Biochemist: A leucine on one of the target's loops sits among several side chains of our nanobody. The target is the nickel-type superoxide dismutase maturation protease from an Anaerolineales bacterium.

Its sequence is: MKTARWLFPPLLVVFLLFMWGGWHKRELVLWAVGRRRRFRVVENSMLPTFREGDEVLVAVGEKRPFSPGDIVIAQHPLKEIKLIKRVDRVLADGRLFLLGDNPAESSDSRAFGPVVQQMIIGRVTGKF

The starting nanobody is: EVQLVESGGGLVQAGGSLRLSCVASGIILKGRILAWYRQPPGNERDWVATIYGDKTLYADSVKGRFTVSRDNAKNTLYLQMNSLEPEDTATYYCWDERRQIWGQGTLVTVSS

Predicted starting complex, target first:
Amino acid sequence: MKTARWLFPPLLVVFLLFMWGGWHKRELVLWAVGRRRRFRVVENSMLPTFREGDEVLVAVGEKRPFSPGDIVIAQHPLKEIKLIKRVDRVLADGRLFLLGDNPAESSDSRAFGPVVQQMIIGRVTGKF
Amino acid sequence: EVQLVESGGGLVQAGGSLRLSCVASGIILKGRILAWYRQPPGNERDWVATIYGDKTLYADSVKGRFTVSRDNAKNTLYLQMNSLEPEDTATYYCWDERRQIWGQGTLVTVSS
């Protein structure tokens, strides 16, 4: 019997962990190497998608364009706080119209208009 | 007890100007996000302009023609509307973000 059998159990366990929860483990690894930032949701504007207290992973430094349906962390255009909102649409000039999933409790582009791409910190890629 | 009251609406010819006022009672406007909205006849309420401190934001349709301002001593929000067009005909509302409250509105009619 080859000694490769003893090498297989550690590699097989690692492979099965990737296969069983690979997407979540990939995101945690990307977080550990600085390709993701963690943010905590502190409001109810994204109910039922996110609840107050949820933690999300955010892809930062991505150069791909944002699309309708993306969930983003953005700098508030008027205050020194951050927002979590969904991209409703992308305007012809590249500005983003942001909406919360909970319209009753969301202060979003309906109140301050579309935001420039520079206001986007990153795209939400998962819940932690 | 908290109220926002708009005034200054009326009938004006295209190309004309109006200044709308929104007087607050029960709250102090300084330090708040405040906005103007408008509701054209038979349509939904649309965002017009927002002010917070010295920062102002405008809808594309009114940029360069409308100016939002605040007088903290009078506790009053203003909307200066210049170069009015028939498409500006609407009921104009002020809105306080913190309380999520609206005024009763003031009607602006722009005739061609």

How do they meet?

Structural biologist: Every structure and outcome here is a model's prediction, and none is an experimental result. Numbering runs sequentially along each chain, without an antibody scheme. That leucine is target Leu78, touched by binder Ile33 in CDR1 and Tyr52, Lys55 and Leu57 in CDR2. CDR3 reaches target Ser107 and Ala111. In the binder's framework, Tyr37 hydrogen-bonds to the backbone of target Arg110, Trp47 covers Phe112 and Gly113, and Asp60 forms a salt bridge with Arg95. This design is our baseline until a mutant beats it.

Biochemist: Take Y52E with E97R. Binder Tyr52 lies against target Leu78 and Lys79, and Glu97, in CDR3, against Ser107. Is predicted binding gained or reduced?

Structural biologist: Greatly reduced, with no reliable placement of the nanobody. Putting a charge beside a leucine and reversing another could each be costly.

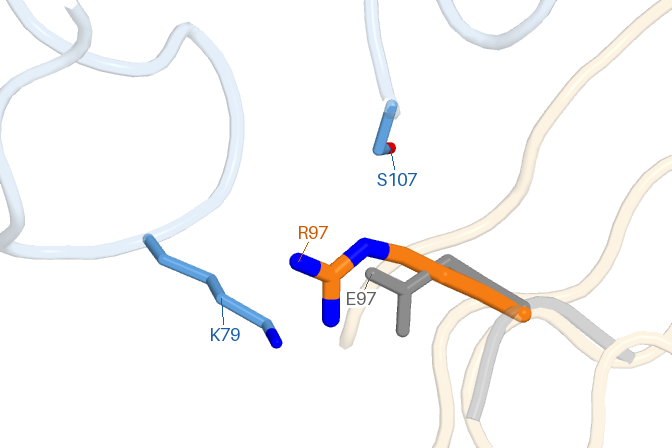
E97R overlaid on the baseline pose, with the old side chain gray, the new one orange, and target Lys79 and Ser107 blue. Dashes in these pictures mark polar contacts in a single prediction; the text follows the consensus of the predictions, so the two can differ.

Biochemist: I'm curious whether Y52D with E97T, at those same contacts, leaves the target bound more firmly in the model.

Structural biologist: No, far less firmly, and the pose is uncertain. Aspartate probably cannot cover the target loop as a ring does, and threonine removes the charge at 97.

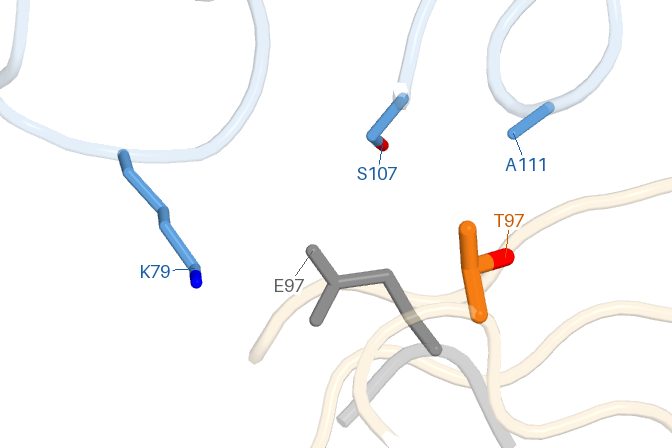
E97T overlaid on the baseline pose beside target Lys79, Ser107 and Ala111.

Biochemist: Is the Y52I and E97T mutant, replacing the same pair, expected to bind worse?

Structural biologist: Yes, far worse, without a convincing complex. A hydrophobic residue at 52 is apparently not enough, at least alongside Thr97.

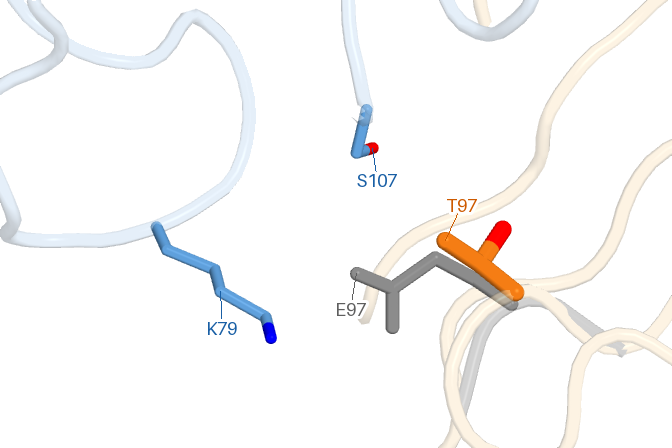
E97T superimposed on the baseline pose near target Lys79 and Ser107.

Biochemist: Y52H keeps a ring by target Leu78 and Lys79, while E97P puts proline by Ser107. Is computed binding gained or reduced?

Structural biologist: Sharply reduced, and no arrangement is trustworthy. Histidine is smaller and more polar than tyrosine, and proline may distort CDR3. Either could be responsible.

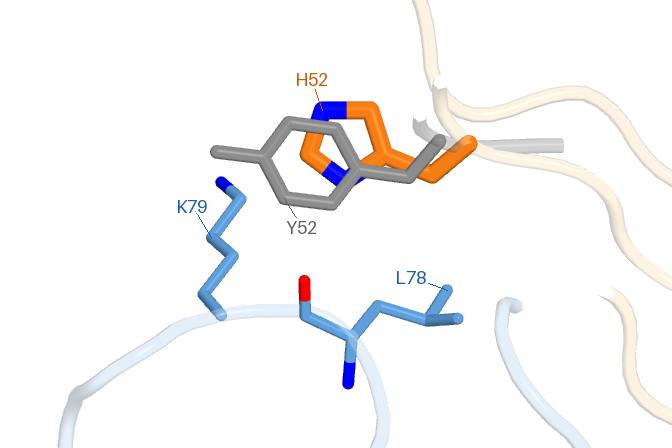
Y52H with target Leu78 and Lys79.

Biochemist: Binder Lys55 touches target Leu78, and Leu57 touches Leu78 and Phe112. Do K55V and L57V give a firmer predicted hold than the baseline's?

Structural biologist: No, a much weaker one, with no dependable pose. Shortening both side chains may uncover Leu78, though their effects can't be separated here.

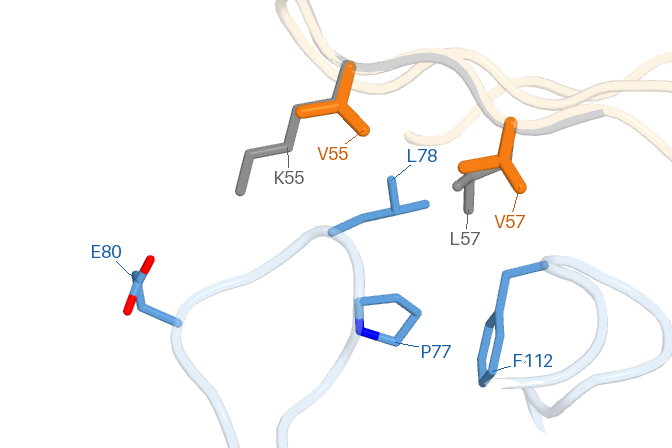
K55V and L57V overlaid on the baseline pose with target Pro77, Leu78, Glu80 and Phe112.

Biochemist: Binder Ile33 meets target Leu78 and Lys79, and Trp95, in CDR3, meets Ala111. Is the I33L and W95Y mutant predicted to bind worse?

Structural biologist: No, better, and it becomes the baseline. Leu33 keeps the same partners, while Tyr95 has no persistent contact. Binder Tyr37 now leans on target Arg110 and hydrogen-bonds to Ala111's backbone, and binder Thr50 reaches Leu78. Perhaps the smaller ring lets its neighbors settle closer, but neither mutation is tested alone.

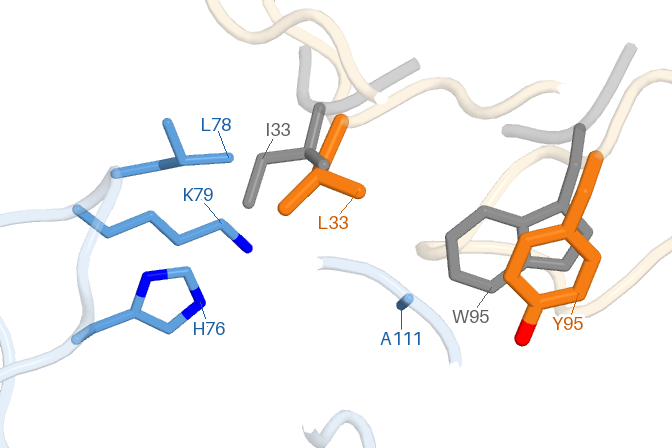
I33L and W95Y with target His76, Leu78, Lys79 and Ala111.

Biochemist: L33I restores isoleucine beside target Leu78 and Lys79. T50A removes a CDR2 threonine that touches Leu78 and hydrogen-bonds to Ala111's backbone. Is modelled binding gained or reduced?

Structural biologist: Gained, so the baseline now carries T50A and W95Y. Ile33 keeps those contacts, and Ala50 only grazes target Leu78, Ala111 and Phe112. Binder Tyr95 and Glu97 reach Ala111, and binder Gln100 hydrogen-bonds to the backbone of target Pro103. Tyr37 loses its bond to Ala111, and Glu97 a salt bridge to Lys79. Closer seating of CDR3 may outweigh those losses.

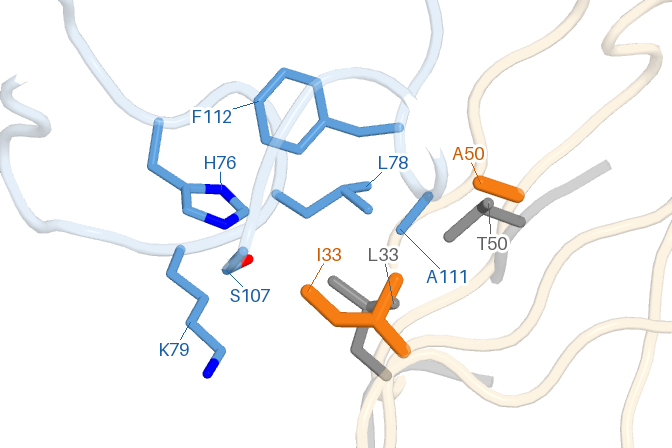
L33I and T50A among target Leu78, Lys79, Ala111 and Phe112.

Biochemist: Binder Leu57 now touches target Pro77, Leu78 and Phe112, with Tyr52 still on Leu78 and Lys79. I'd like to know whether Y52K with L57N is predicted to hold more firmly.

Structural biologist: No, less firmly. Lys52 keeps tyrosine's partners, and Asn57 hydrogen-bonds to target Arg95 and the backbones of Phe112 and Pro114. Binder Ala50 and Tyr58 gain contacts too, but Gln100 leaves target Pro103 and Ala104. The new polar bonds may not repay the lost nonpolar and CDR3 contacts.

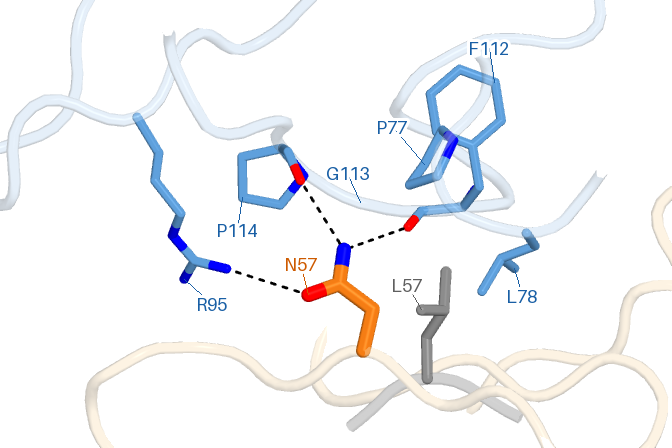
L57N with target Pro77, Leu78, Arg95, Phe112 and Pro114.

Biochemist: L57V shortens that same leucine. E97D shortens the glutamate, which hydrogen-bonds to target Ser107 and rests against it and Ala111. Is this mutant expected to bind worse?

Structural biologist: No, better, and both mutations join the baseline. Val57 touches only Leu78, while Asp97 keeps glutamate's contacts. Binder Gln100 gains a hydrogen bond to the backbone of target Ser106, and Ile33 loses Leu78. The shorter acid may draw CDR3 closer. Valine is tolerated at 57 here, so its earlier poor showing may reflect K55V or the different background.

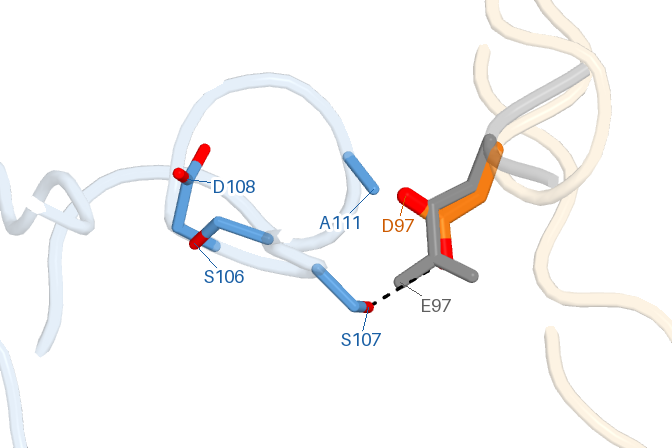
E97D with target Ser106, Ser107, Asp108 and Ala111.

Biochemist: Y52A removes the ring from target Leu78 and Lys79, and D97E lengthens the acid on Ser107 and Ala111. Is predicted binding gained or reduced?

Structural biologist: Reduced. Ala52 reaches only Leu78. Glu97 keeps the same partners, but binder Gln100 loses target Ala104 and Ser106. That fits a preference for the shorter acid, although the missing ring could also explain the drop.

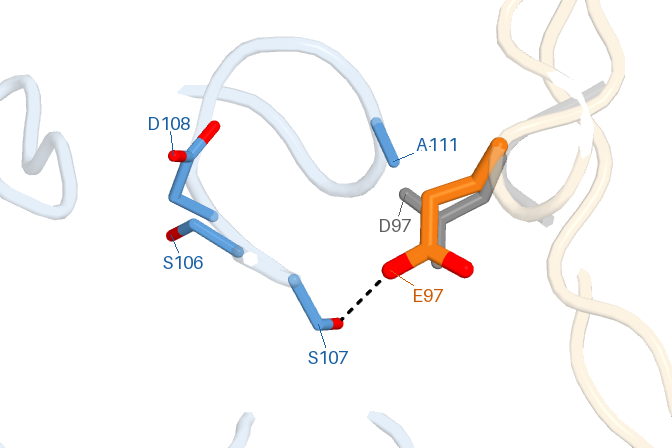
D97E beside target Ser106, Ser107, Asp108 and Ala111.

Biochemist: Binder Tyr52 covers target Leu78 and Lys79, and Tyr95 covers Ala111. Do Y52D and Y95D leave the target more firmly bound in the model?

Structural biologist: No, far less firmly, and no credible pose emerges. Burying carboxylates against leucine and alanine would probably cost their hydration for little return.

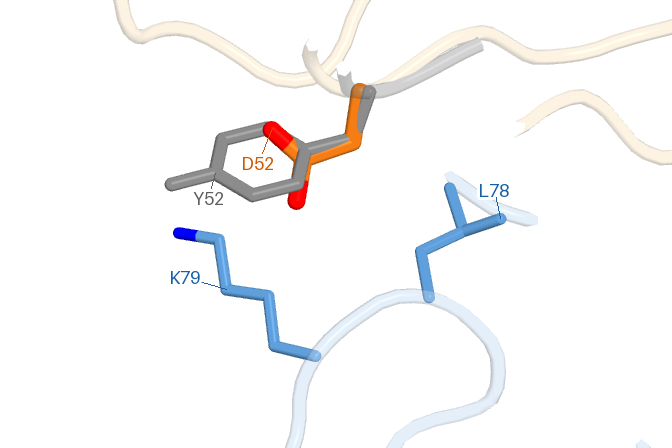
Y52D with target Leu78 and Lys79.

Biochemist: Binder Ala50 just brushes target Leu78, Ala111 and Phe112, and Asp97 bonds to Ser107. Is the A50M and D97L mutant predicted to bind worse?

Structural biologist: Yes, far worse, with the docking unresolved. Methionine may crowd a tight space, and leucine's side chain cannot make aspartate's hydrogen bond.

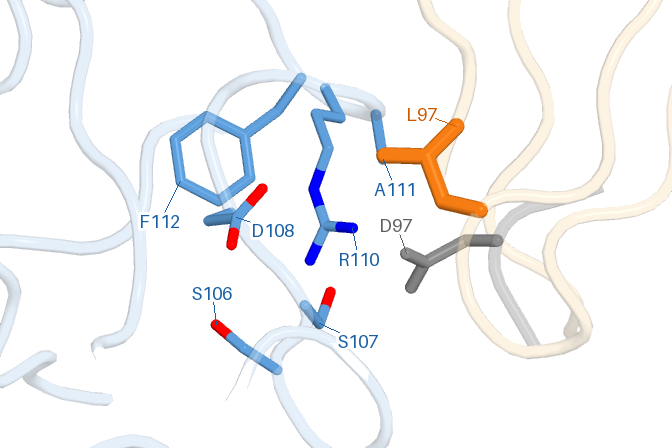
D97L overlaid on the baseline pose near target Ser107, Arg110, Ala111 and Phe112.

Biochemist: In CDR2, Thr56 skims target Leu78 and Val57 sits against it. Is computed binding gained or reduced with T56I and V57M?

Structural biologist: Reduced. Ile56 makes no lasting contact, while Met57 spreads over target Pro77, Leu78 and Phe112. Those contacts don't explain the decline, but touching more of the target is evidently no guarantee.

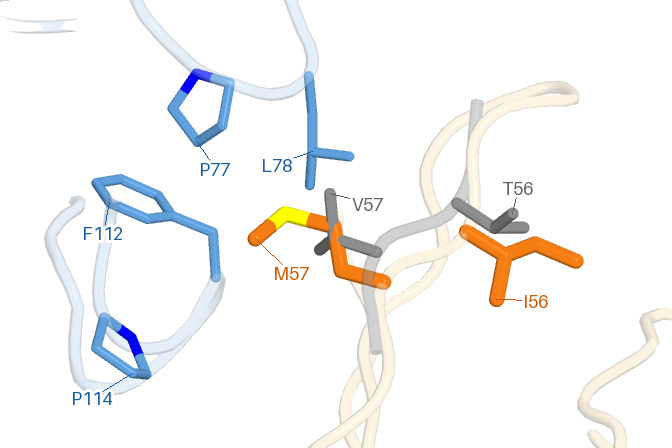
T56I and V57M with target Pro77, Leu78, Phe112 and Pro114.

Biochemist: T56F enlarges that threonine near target Leu78, and Y95V removes the ring on Ala111. I wonder whether the predicted grip is firmer.

Structural biologist: No, much looser, and the nanobody has no well-defined position. Valine may be too short to reach Ala111, though phenylalanine could also disturb CDR2.

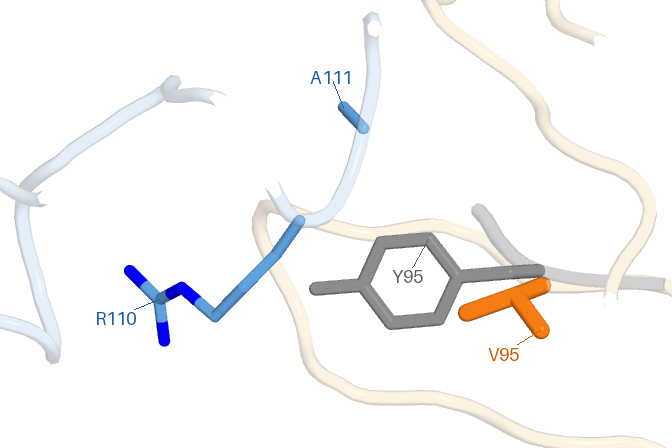
Y95V overlaid on the baseline pose beside target Arg110 and Ala111.

Biochemist: Y52R and Y95I replace the tyrosine on target Leu78 and Lys79 and the one on Ala111. Is this mutant expected to bind worse?

Structural biologist: Yes, far worse. Arg52 keeps those contacts but brings its positive charge near Lys79, and Ile95 only grazes target Arg110. Binder Ile33 regains Leu78, while Gln100 loses target Pro103, Ala104 and Ser106. Repulsion and a loosened CDR3 are both plausible causes.

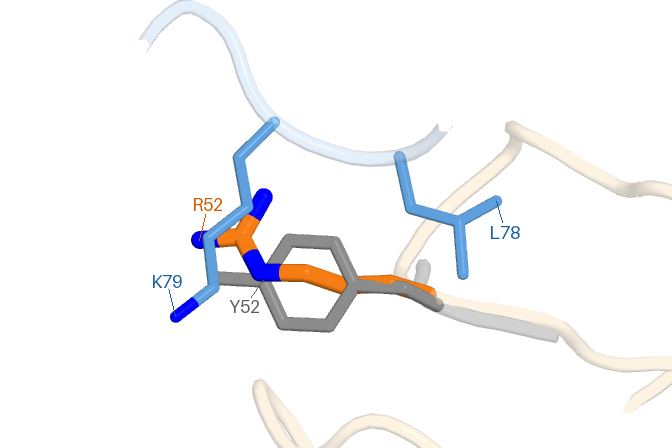
Y52R with target Leu78 and Lys79.

Biochemist: Y52I takes the ring off target Leu78 and Lys79, and V57Y adds one where valine meets Leu78. Is modelled binding gained or reduced?

Structural biologist: Greatly reduced, with a pose too uncertain to read. A ring at 57 seemingly cannot stand in for one at 52, and may itself be too bulky.

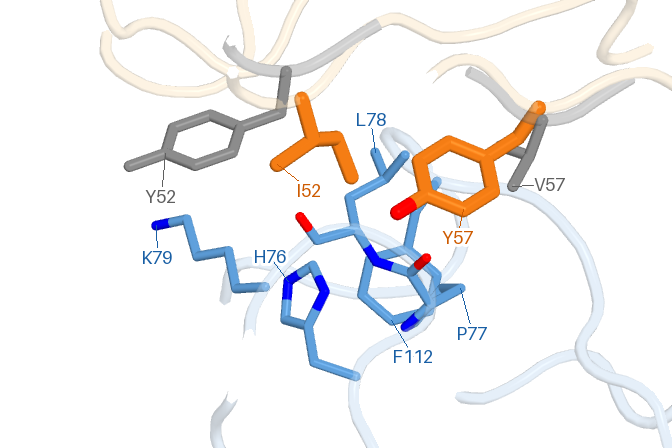
Y52I and V57Y overlaid on the baseline pose with target Pro77, Leu78, Lys79 and Phe112.

Biochemist: Binder Lys55 touches target Leu78 and forms a salt bridge with Glu80, while Asp97 engages Ser107 and Ala111. Do K55M and D97R give a firmer predicted hold?

Structural biologist: No, a far weaker one, in a different pose. Met55 lies against target Lys25 and Arg26, and Arg97 touches target Ala32 and hydrogen-bonds to its backbone. Removing one charge and reversing another probably undermines the original fit.

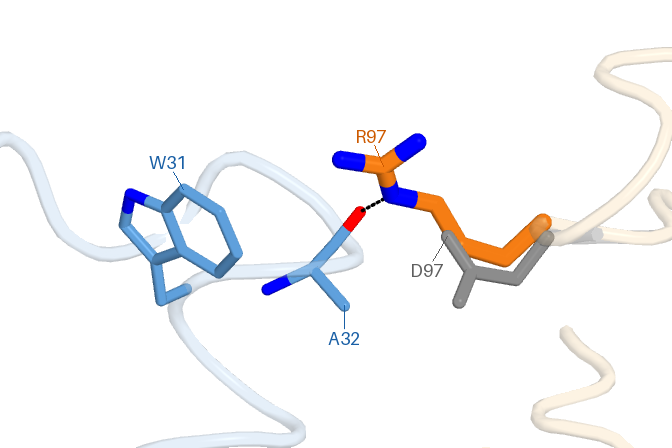
D97R near target Trp31 and Ala32, with the baseline binder overlaid on the new pose.

Biochemist: Which design comes out best overall?

Structural biologist: The one carrying T50A, L57V, W95Y and E97D. It is predicted to bind far better than the start, with a confidently modelled interface.

Its sequence is: EVQLVESGGGLVQAGGSLRLSCVASGIILKGRILAWYRQPPGNERDWVAAIYGDKTVYADSVKGRFTVSRDNAKNTLYLQMNSLEPEDTATYYCYDDRRQIWGQGTLVTVSS

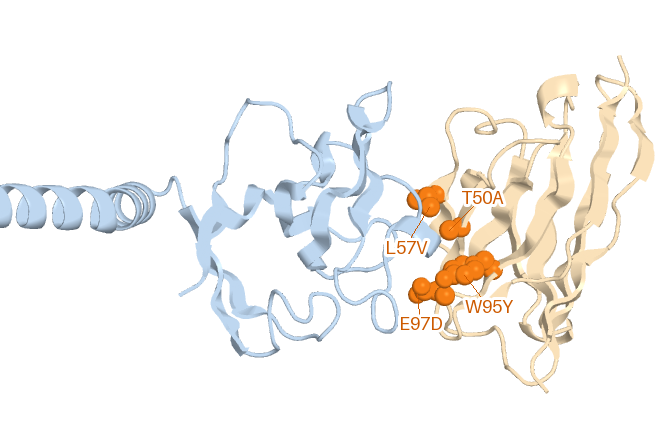
The whole final complex, with the target pale blue, the binder pale orange, and side chains that differ from the start as orange spheres.

Biochemist: So what does this target want from a binder?

Structural biologist: The mutations come in pairs, so preferences at single positions are inferences. Around target Leu78 and Lys79, the predictions favor binder Ile33, an aromatic Tyr52, a compact nonpolar Val57, and Lys55 paired with target Glu80. Near target Ala111, they favor a small residue at binder position 50 and an aromatic at 95, with tyrosine in the best design. A short acid at 97 suits target Ser107, with binder Gln100 bonding to the backbones of Pro103 and Ser106. Framework Tyr37, Trp47 and Asp60, never varied, engage the target from Arg110 to Pro114 and at Arg95.

The predictions disfavor every mutant that replaces Tyr52, drops the ring at 95 or the acid at 97, or gives up Lys55. Extra bulk at 50, 56 or 57 also looks worth avoiding, as does trading nonpolar contact with target Leu78 for more hydrogen bonds.